# Nanobody mutations against a bacterial cell surface protein

The target is a cell surface protein from bacteria, possibly a single domain of it.

Target sequence: MEIPGRVTDIQSWAFFGNRLISLNIPDSVTNIGIQAFAGNQLTEVHLPKGIKDIKLGTFASNKLQFVIIPDGVTEIKSDAFINNQLTSVTIPDSVMNIEMNAFRDNRLTKVTLGPETTYSSYSFDSTVEIVGGKLIN

Starting nanobody, numbered sequentially along the chain: QVQLVESGGGLVQAGGSLRLSCAASGSPSDFNLMGWYRQAPGKQRELVATISDEGRTLYADSVKGRFTISRDNAKNTVYLQMNSLKPEDTAVYYCRHASIKDDDDYRYWGQGTQVTVSS

Predicted starting complex, target first:
């Protein structure tokens, strides 16, 4: 699926529960709402360079195998990528906080975080080795 | 500010049913996401189900087909009907409310209600 290049805002639940398999979000998009793409069949997604956060549950319950978080993202909110098939994720140093369950129920074994990135004990599956970052509570 | 009160937990035999309720009060937003999470002793808190103000539902794979989330917007109350309960469902169940405003990701939690499923 390809979203038109003039779109700047994708509303909460805009594509919730569709049968999307792939997604190209144009770099004009600066906001993606809560659970906007939750409950699809996405195996890949292109995230726009202009977003500042990834909101609650935005890509929950898909089939993503990897994801690259754009530079400029500072927050990865609760449940953002819960219940996917991620074997790898690229998280830039701009990310300051990774919230509860953001990457839970995936296939990650090791994740490298920037030195200022905070995360909770519930941000990742308990079996994941975290290199770097700052564990909070 | 939102206050959440869970009720309906208890002890039940495997195969049984329970219905949880969560009432939201204070100043909940009109456009919100409510849901249920659970935490067993020594385990991480996990998602059970969510429901939007317009009725869009999402379930964890482990409960799909057995649990049903619903809401009554007039009462600002969310429900979780739990059927075919298993000992693995034993946990404290927490209600959650999140605003969908662009600038806010509110993280209101209730105090929890204990569900215990005996074999």
């Amino acid at each position: 699926m390809e979203i038109p290049g003039r779109v700047t805002d994708i509303q909460s639940w805009a594509f919730f529960g569709n049968r999307l398999i792939s997604l190209n979000i144009p770099d004009s998009v600066t906001n993606i709402g809560i659970q906007a793409f939750a409950g699809n069949q996405l195996t890949e997604v292109h995230l726009p360079k202009g977003i500042k956060d990834i909101k609650l549950g935005t890509f929950a319950s898909n089939k993503l195998q990897f994801v690259i978080i754009p530079d400029g993202v500072t927050e990865i909110k609760s449940d953002a990528f819960i219940n996917n098939q991620l074997t790898s994720v690229t998280i830039p140093d701009s990310v300051m906080n990774i919230e509860m369950n953001a990457f839970r129920d995936n296939r990650l074994t090791k994740v490298t975080l920037g030195p200022e990135t905070t995360y909770s004990s519930y941000s990742f599956d308990s079996t994941v080795e975290i290199v770097g970052g700052k564990l909070i509570n | 500010q939102v206050q959440l009160v869970e009720s309906g937990g208890g002890l039940v035999q495997a195969g049984g049913s329970l219905r949880l309720s969560c009432a939201a009060s204070g100043s909940p937003s009109d456009f919100n996401l409510m849901g249920w999470y659970r935490q067993a002793p020594g385990k991480q808190r996990e998602l059970v189900a969510t429901i939007s103000d317009e009725g869009r539902t999402l379930y964890a794979d482990s409960v799909k087909g057995r649990f049903t989330i619903s809401r009554d917007n007039a009462k600002n109350t969310v429900y979780l009907q739990m059927n075919s309960l298993k000992p693995e469902d034993t946990a404290v169940y927490y209600c959650r409310h999140a605003s969908i405003k662009d600038d806010d990701d509110y993280r209101y939690w209730g105090q929890g209600t204990q569900v215990t499923v005996s074999s």

All structures and binding outcomes here are computed predictions, with no measured affinities behind them.

## CDR3 and CDR2 contacts

The first mutant is R96G/D102I, both in CDR3. The binder's Arg96 hydrogen-bonds to target Ser78 and forms a salt bridge with target Asp79, while its Asp102 has no steady partner. Predicted binding is far weaker than for the starting design, and no reliable complex emerges. Losing the salt bridge is a plausible cause, though the paired mutations cannot be separated.

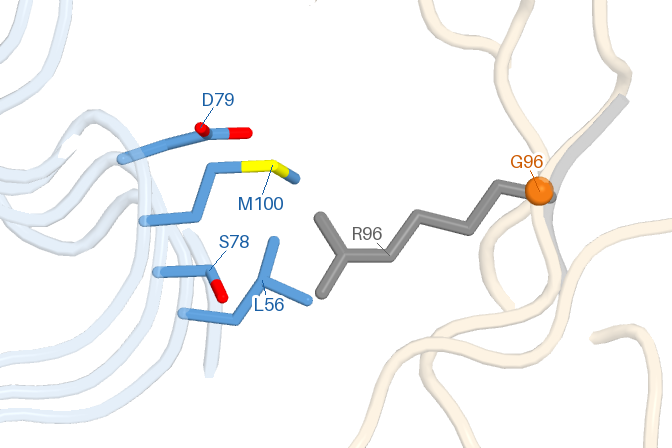
R96G overlaid on the earlier pose near Ser78 and Asp79, with the old side chain gray, the new one orange and target residues blue. Throughout, dashed lines are the polar contacts of just the one model drawn; the text follows the consensus of the predictions, so the two can differ.

In R56D/I100M, both original residues lie against target Trp13. Arg56 in CDR2 also reaches target Phe16, and Ile100 in CDR3 reaches target Ile34. The result is a large predicted loss, with the binder's placement uncertain. A short, negative aspartate probably covers aromatic rings poorly, but the longer methionine could also be responsible.

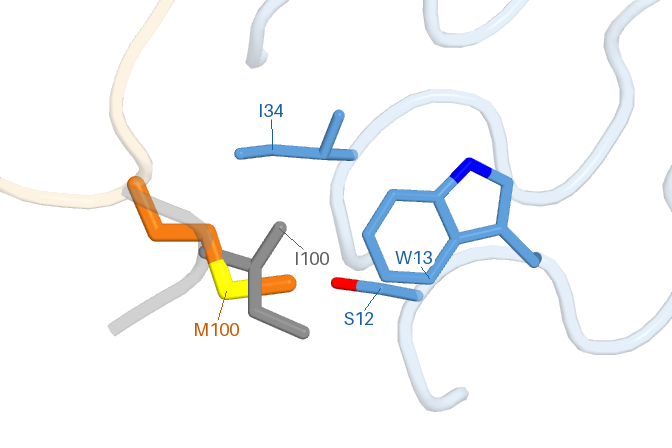
I100M beside target Ser12, Trp13 and Ile34.

F31N/R56K changes the same arginine together with Phe31, a CDR1 residue with no lasting target contact. This mutant comes out ahead in the prediction and becomes the best design so far. Lys56 keeps the contacts with target Trp13 and Phe16, as suits a long, positive side chain next to aromatic rings, and Asn31 stays off the target. These contacts do not explain the gain or show which mutation supplies it.

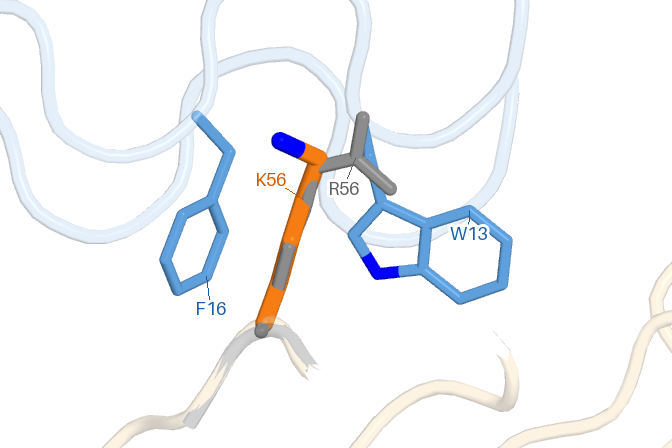
R56K with target Trp13 and Phe16.

S52L/Y106I, built on that design, replaces a CDR2 serine resting on target Trp13 and a CDR3 tyrosine that has no stable contact at this stage. The modelled interaction gets much weaker, and no dependable binding arrangement is found. Leucine may be too bulky beside the tryptophan, although the tyrosine could matter too.

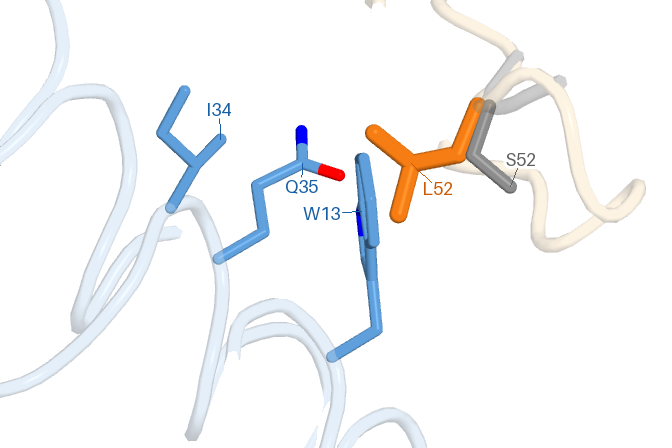
S52L overlaid on the earlier pose, near target Trp13, Ile34 and Gln35.

A98R/S99R alters neighbouring CDR3 residues that only graze the target, Ala98 at its Leu56 and Ser99 at its Ile34. The predicted effect is strongly negative, leaving no trustworthy model of the complex. Two long, charged side chains may be hard to accommodate beside this hydrophobic patch.

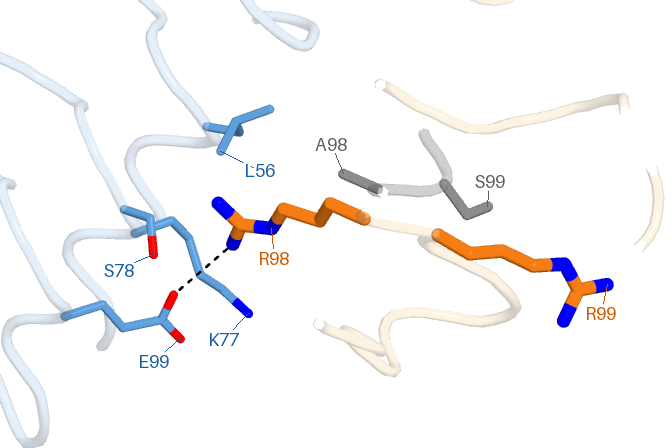
A98R/S99R with target Leu56, Lys77, Ser78 and Glu99.

## Around target Trp13 and Gln35

L33F/S52E changes Leu33 in CDR1, which sits against target Trp13 and Gln35, and Ser52, which shares that tryptophan. The mutant falls far behind in the prediction and has no well-defined position on the target. Both replacements are larger, so crowding around Trp13 is a reasonable guess, though the new negative charge may contribute.

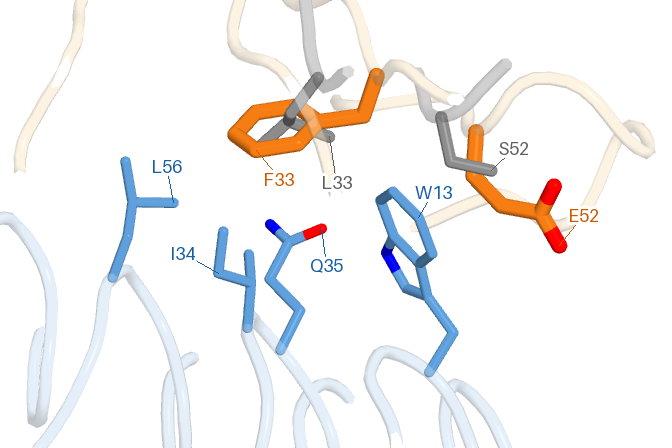
L33F/S52E near target Trp13, Ile34, Gln35 and Leu56.

I100H puts a polar ring in place of the isoleucine touching target Trp13 and Ile34. Predicted binding is essentially unchanged, and the mutation is not kept. His100 only brushes target Ser12 and Ile34. In the framework, Gln39 and Gln44 lose hydrogen bonds to target Tyr122 and Ser121 respectively, and Leu47 leaves target Ile82. The contacts do not show why these losses cost so little.

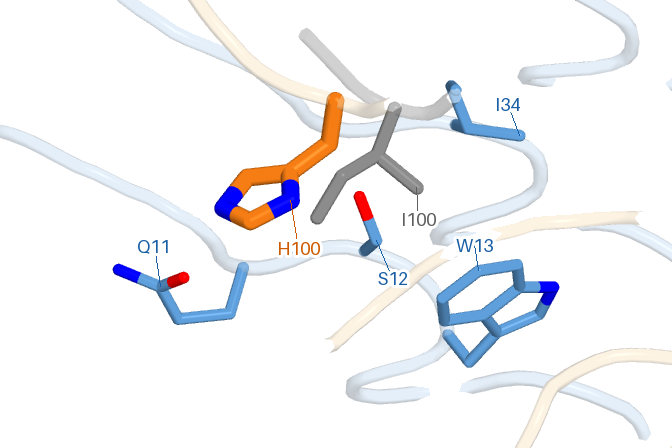
I100H beside target Gln11, Ser12, Trp13 and Ile34.

T50M/D103Q replaces Thr50 in CDR2, which hydrogen-bonds to target Gln35, and Asp103 in CDR3, which lies near the similarly charged target Asp53. A large predicted loss follows, without a credible bound structure. Glutamine should ease the repulsion, so suspicion falls on methionine, which is bigger than threonine and lacks its hydroxyl. Neither mutation is tested alone.

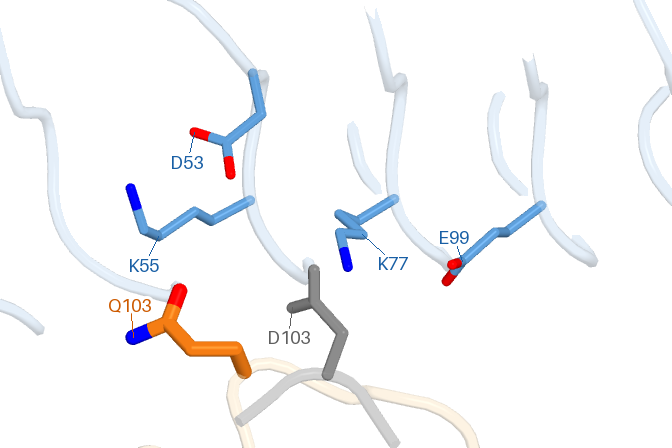
D103Q with target Asp53, Lys55, Lys77 and Glu99.

L33A/R107D trims the leucine on target Trp13 and Gln35 and reverses a charge in CDR3. Arg107 bonds to target Ser78 and Glu99 in the starting model but has no steady partner in the best design so far. The modelled interaction gets weaker. Ala33 retains only Trp13, and Asp107 skims target Leu56 and Ser78. The binder's Lys56 and Ile100 come off Trp13 and its Leu47 off Ile82. New contacts with target Leu56 and Ser61 apparently fail to make up for the thinner packing.

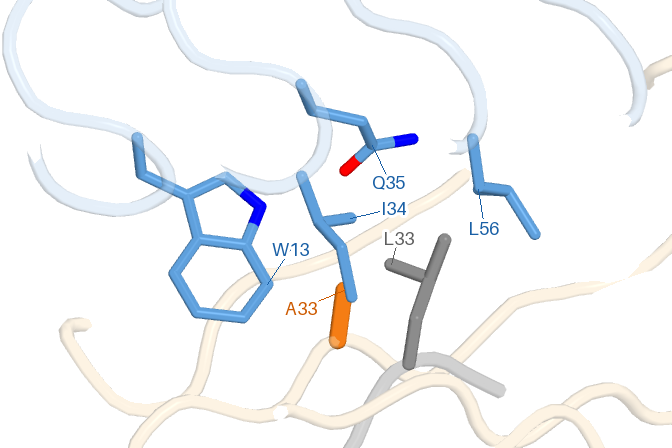
L33A with target Trp13, Ile34, Gln35 and Leu56.

I100V shortens the side chain on target Trp13 and Ile34 by one carbon. The predicted effect is positive, and this mutant becomes the best design so far. Val100 holds on to Trp13 and now meets target Ser12 instead of Ile34. A compact, branched hydrophobic residue may settle more easily beside the tryptophan.

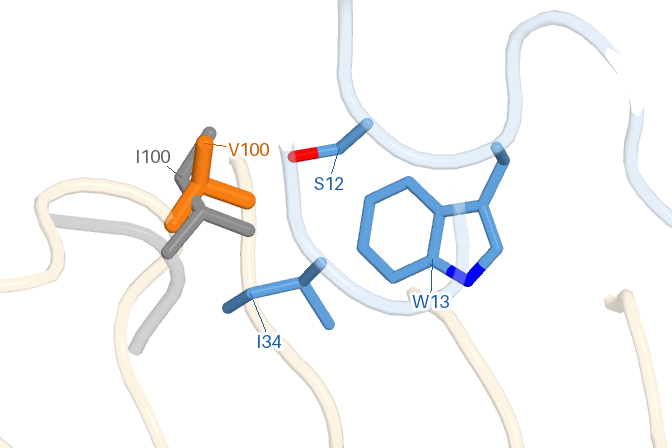
I100V beside target Ser12, Trp13 and Ile34.

## CDR3 and the surface around target Leu56

D105Y exchanges a CDR3 aspartate that has no consistent target contact for a large aromatic residue. Predicted binding is much weaker, and the binder cannot be placed reliably. No lost contact explains this. The aspartate may support the loop's shape, or tyrosine may not fit near target Lys77 and Ser78.

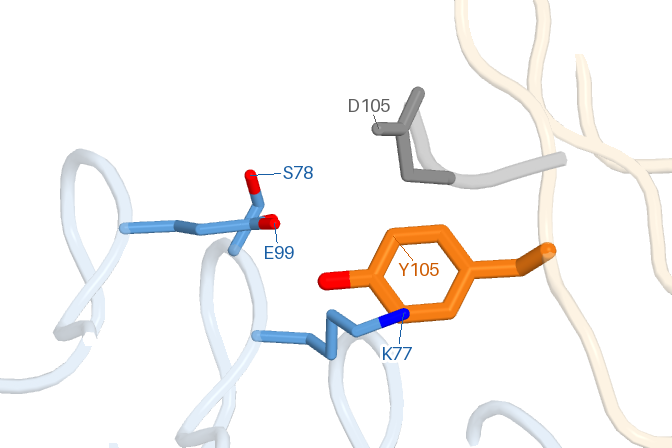
D105Y overlaid on the earlier pose, near target Lys77, Ser78 and Glu99.

L33A is now made alone, in a design whose Leu33 touches target Leu56 as well as Trp13 and Gln35. It comes out far behind in the prediction, with no settled binding mode. The loss belongs to this one mutation, probably because alanine cannot span those residues. The milder result for L33A/R107D does not establish a rescue by Asp107, since that design also had Ile100.

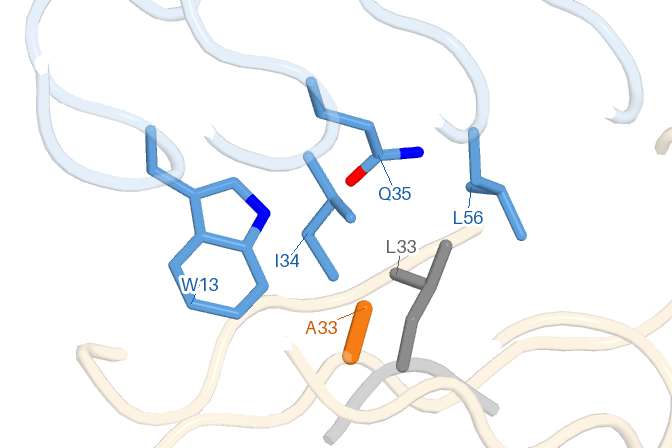
L33A among target Trp13, Ile34, Gln35 and Leu56.

A98L enlarges the alanine that lightly contacts target Leu56. The outcome is a predicted loss. Leu98 does rest against target Ile34 and Leu56, but the binder's Val100 loses target Ser12. The added bulk may displace the loop, so extra hydrophobic contact need not help.

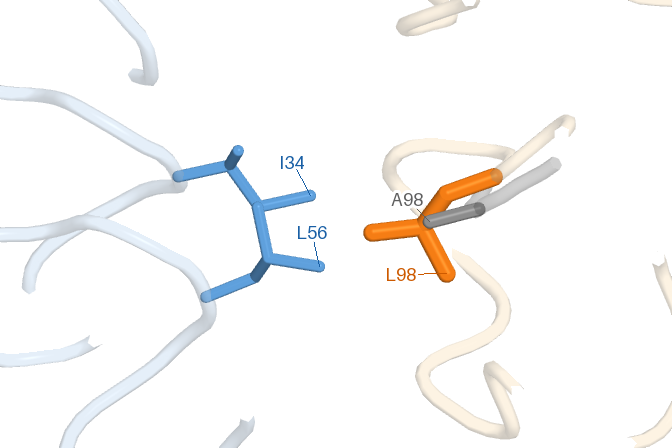
A98L with target Ile34 and Leu56.

S99D introduces a negative charge where the binder's serine just reaches target Ile34. Predicted binding is stronger, making this the best design so far. Asp99 has no steady target partner, and Val100 loses target Ser12. However, the binder's Asp105 now contacts target Lys77, and its Gln44 gains contact with target Asp125 and a hydrogen bond to the backbone of target Ser126. The benefit looks indirect, perhaps through the conformation of CDR3.

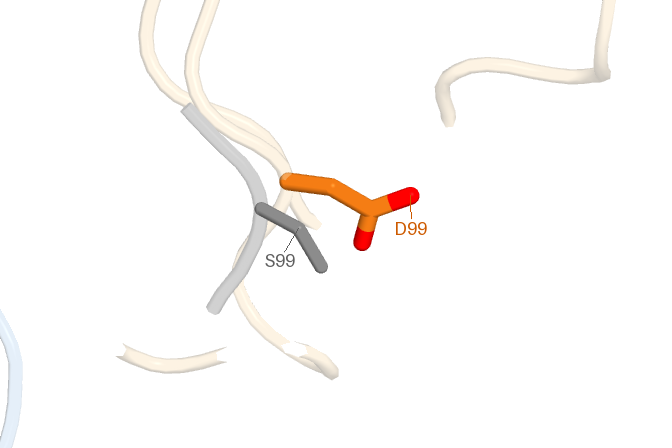
S99D, with no target residue close enough to be drawn.

## Target Phe16, Trp13 and Leu56

N32Y/L58S, made with Asp99 in place, alters Asn32 in CDR1, which is at the fringe of target Trp13, and Leu58 in CDR2, which covers target Phe16. The modelled interaction gets far weaker, and the complex is left unresolved. Serine would give up hydrophobic cover on the phenylalanine and tyrosine might crowd the tryptophan, so either could be at fault.

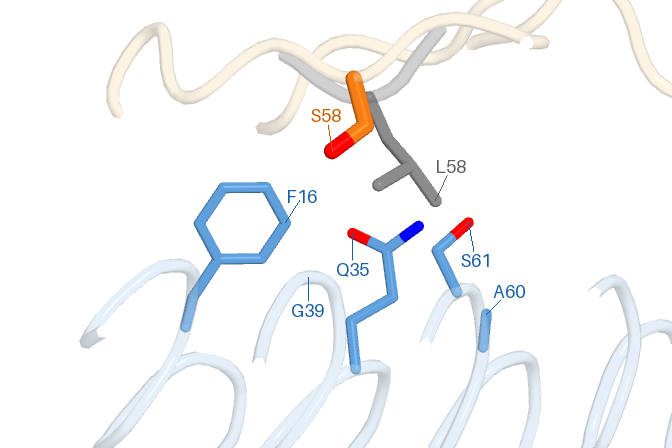
L58S overlaid on the earlier pose, near target Phe16, Gln35, Ala60 and Ser61.

L33P substitutes proline for the leucine bridging target Trp13, Gln35 and Leu56. The predicted effect is large and negative. The binder shifts, and Pro33 keeps only Trp13. Framework Tyr37 abandons target Asp79 for Trp13 and Gln35, while framework Gln39 loses its hydrogen bond to target Tyr122. Like alanine, proline probably lacks leucine's reach, and it may also distort the backbone.

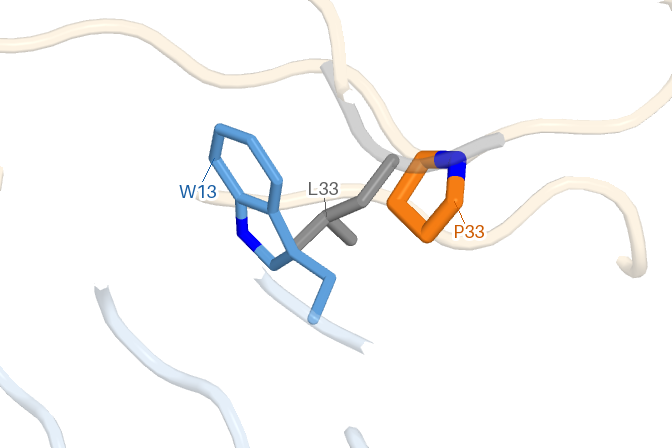
L33P beside target Trp13, with the old binder overlaid on the new pose.

A98L returns, now next to Asp99, again replacing an alanine in marginal contact with target Leu56. This time the predicted loss is large. Leu98 again meets target Ile34 and Leu56, and the binder's Arg107 gains a salt bridge with target Glu99 while nearing the positive target Lys77. Framework Gln39 loses its bond to target Tyr122, and Gln44 loses target Phe124 and Asp125. Bulk here seems to disturb the seating of the distant framework.

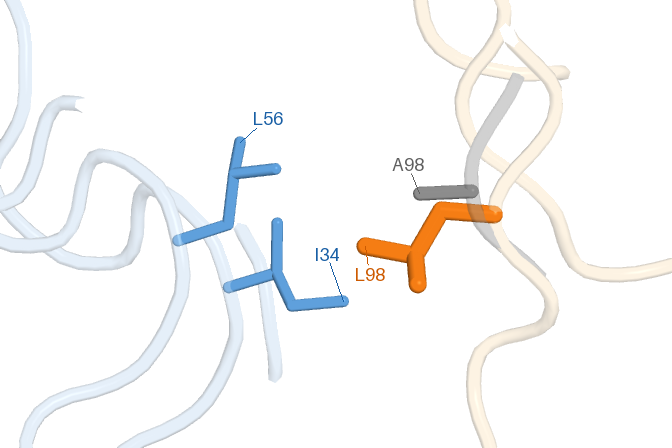
A98L against target Ile34 and Leu56.

## What the predictions favor

The best design overall carries F31N/R56K/S99D/I100V. Its predicted binding is far stronger than that of the starting nanobody, and its interface is modelled with confidence.

Final sequence: QVQLVESGGGLVQAGGSLRLSCAASGSPSDNNLMGWYRQAPGKQRELVATISDEGKTLYADSVKGRFTISRDNAKNTVYLQMNSLKPEDTAVYYCRHADVKDDDDYRYWGQGTQVTVSS

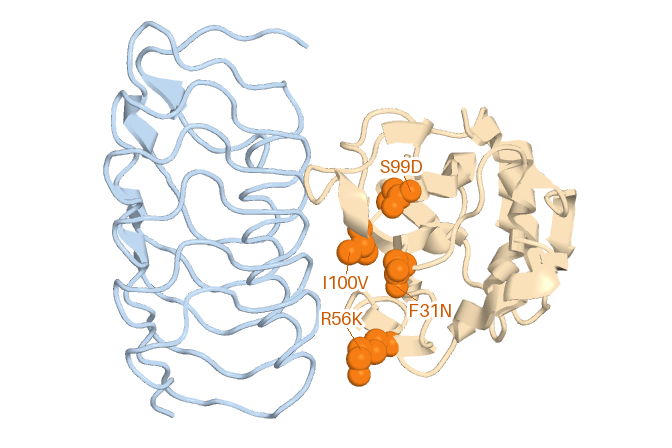
The final complex, with the target pale blue, the binder pale orange and side chains that differ from the start as orange spheres.

The predictions favor close, uncrowded packing around target Trp13 and Phe16. On the binder, that means leucine at 33, a compact hydrophobic residue such as valine at 100, and a small alanine at 98. Paired mutants more tentatively support a small Ser52, a long positive side chain at 56, a hydrophobic Leu58, and Thr50 for its hydrogen bond to target Gln35.

In CDR3, the predictions favor aspartate at 99 and keeping Asp105, which in the final model contacts target Lys77 and hydrogen-bonds to target Ser78. The binder's Tyr106 there rests on target Leu56 and Ser78. Arg96 is prudent to keep, although it has no steady target contact in that model.

The framework supplies the rest of the modelled interface, though mutation does not test these contacts. Its polar Tyr37, Gln39 and Gln44 hydrogen-bond to target Asp79, Tyr122 and Arg104 respectively, and Gln44 also bonds to the target backbone at Ser121, Phe124 and Ser126. Its hydrophobic Leu47 and Trp109 cover target Ile82 and Met100.

The predictions argue against alanine or proline at binder position 33, extra bulk at 98, tyrosine at 105, and, less certainly, larger side chains at 50 and 52.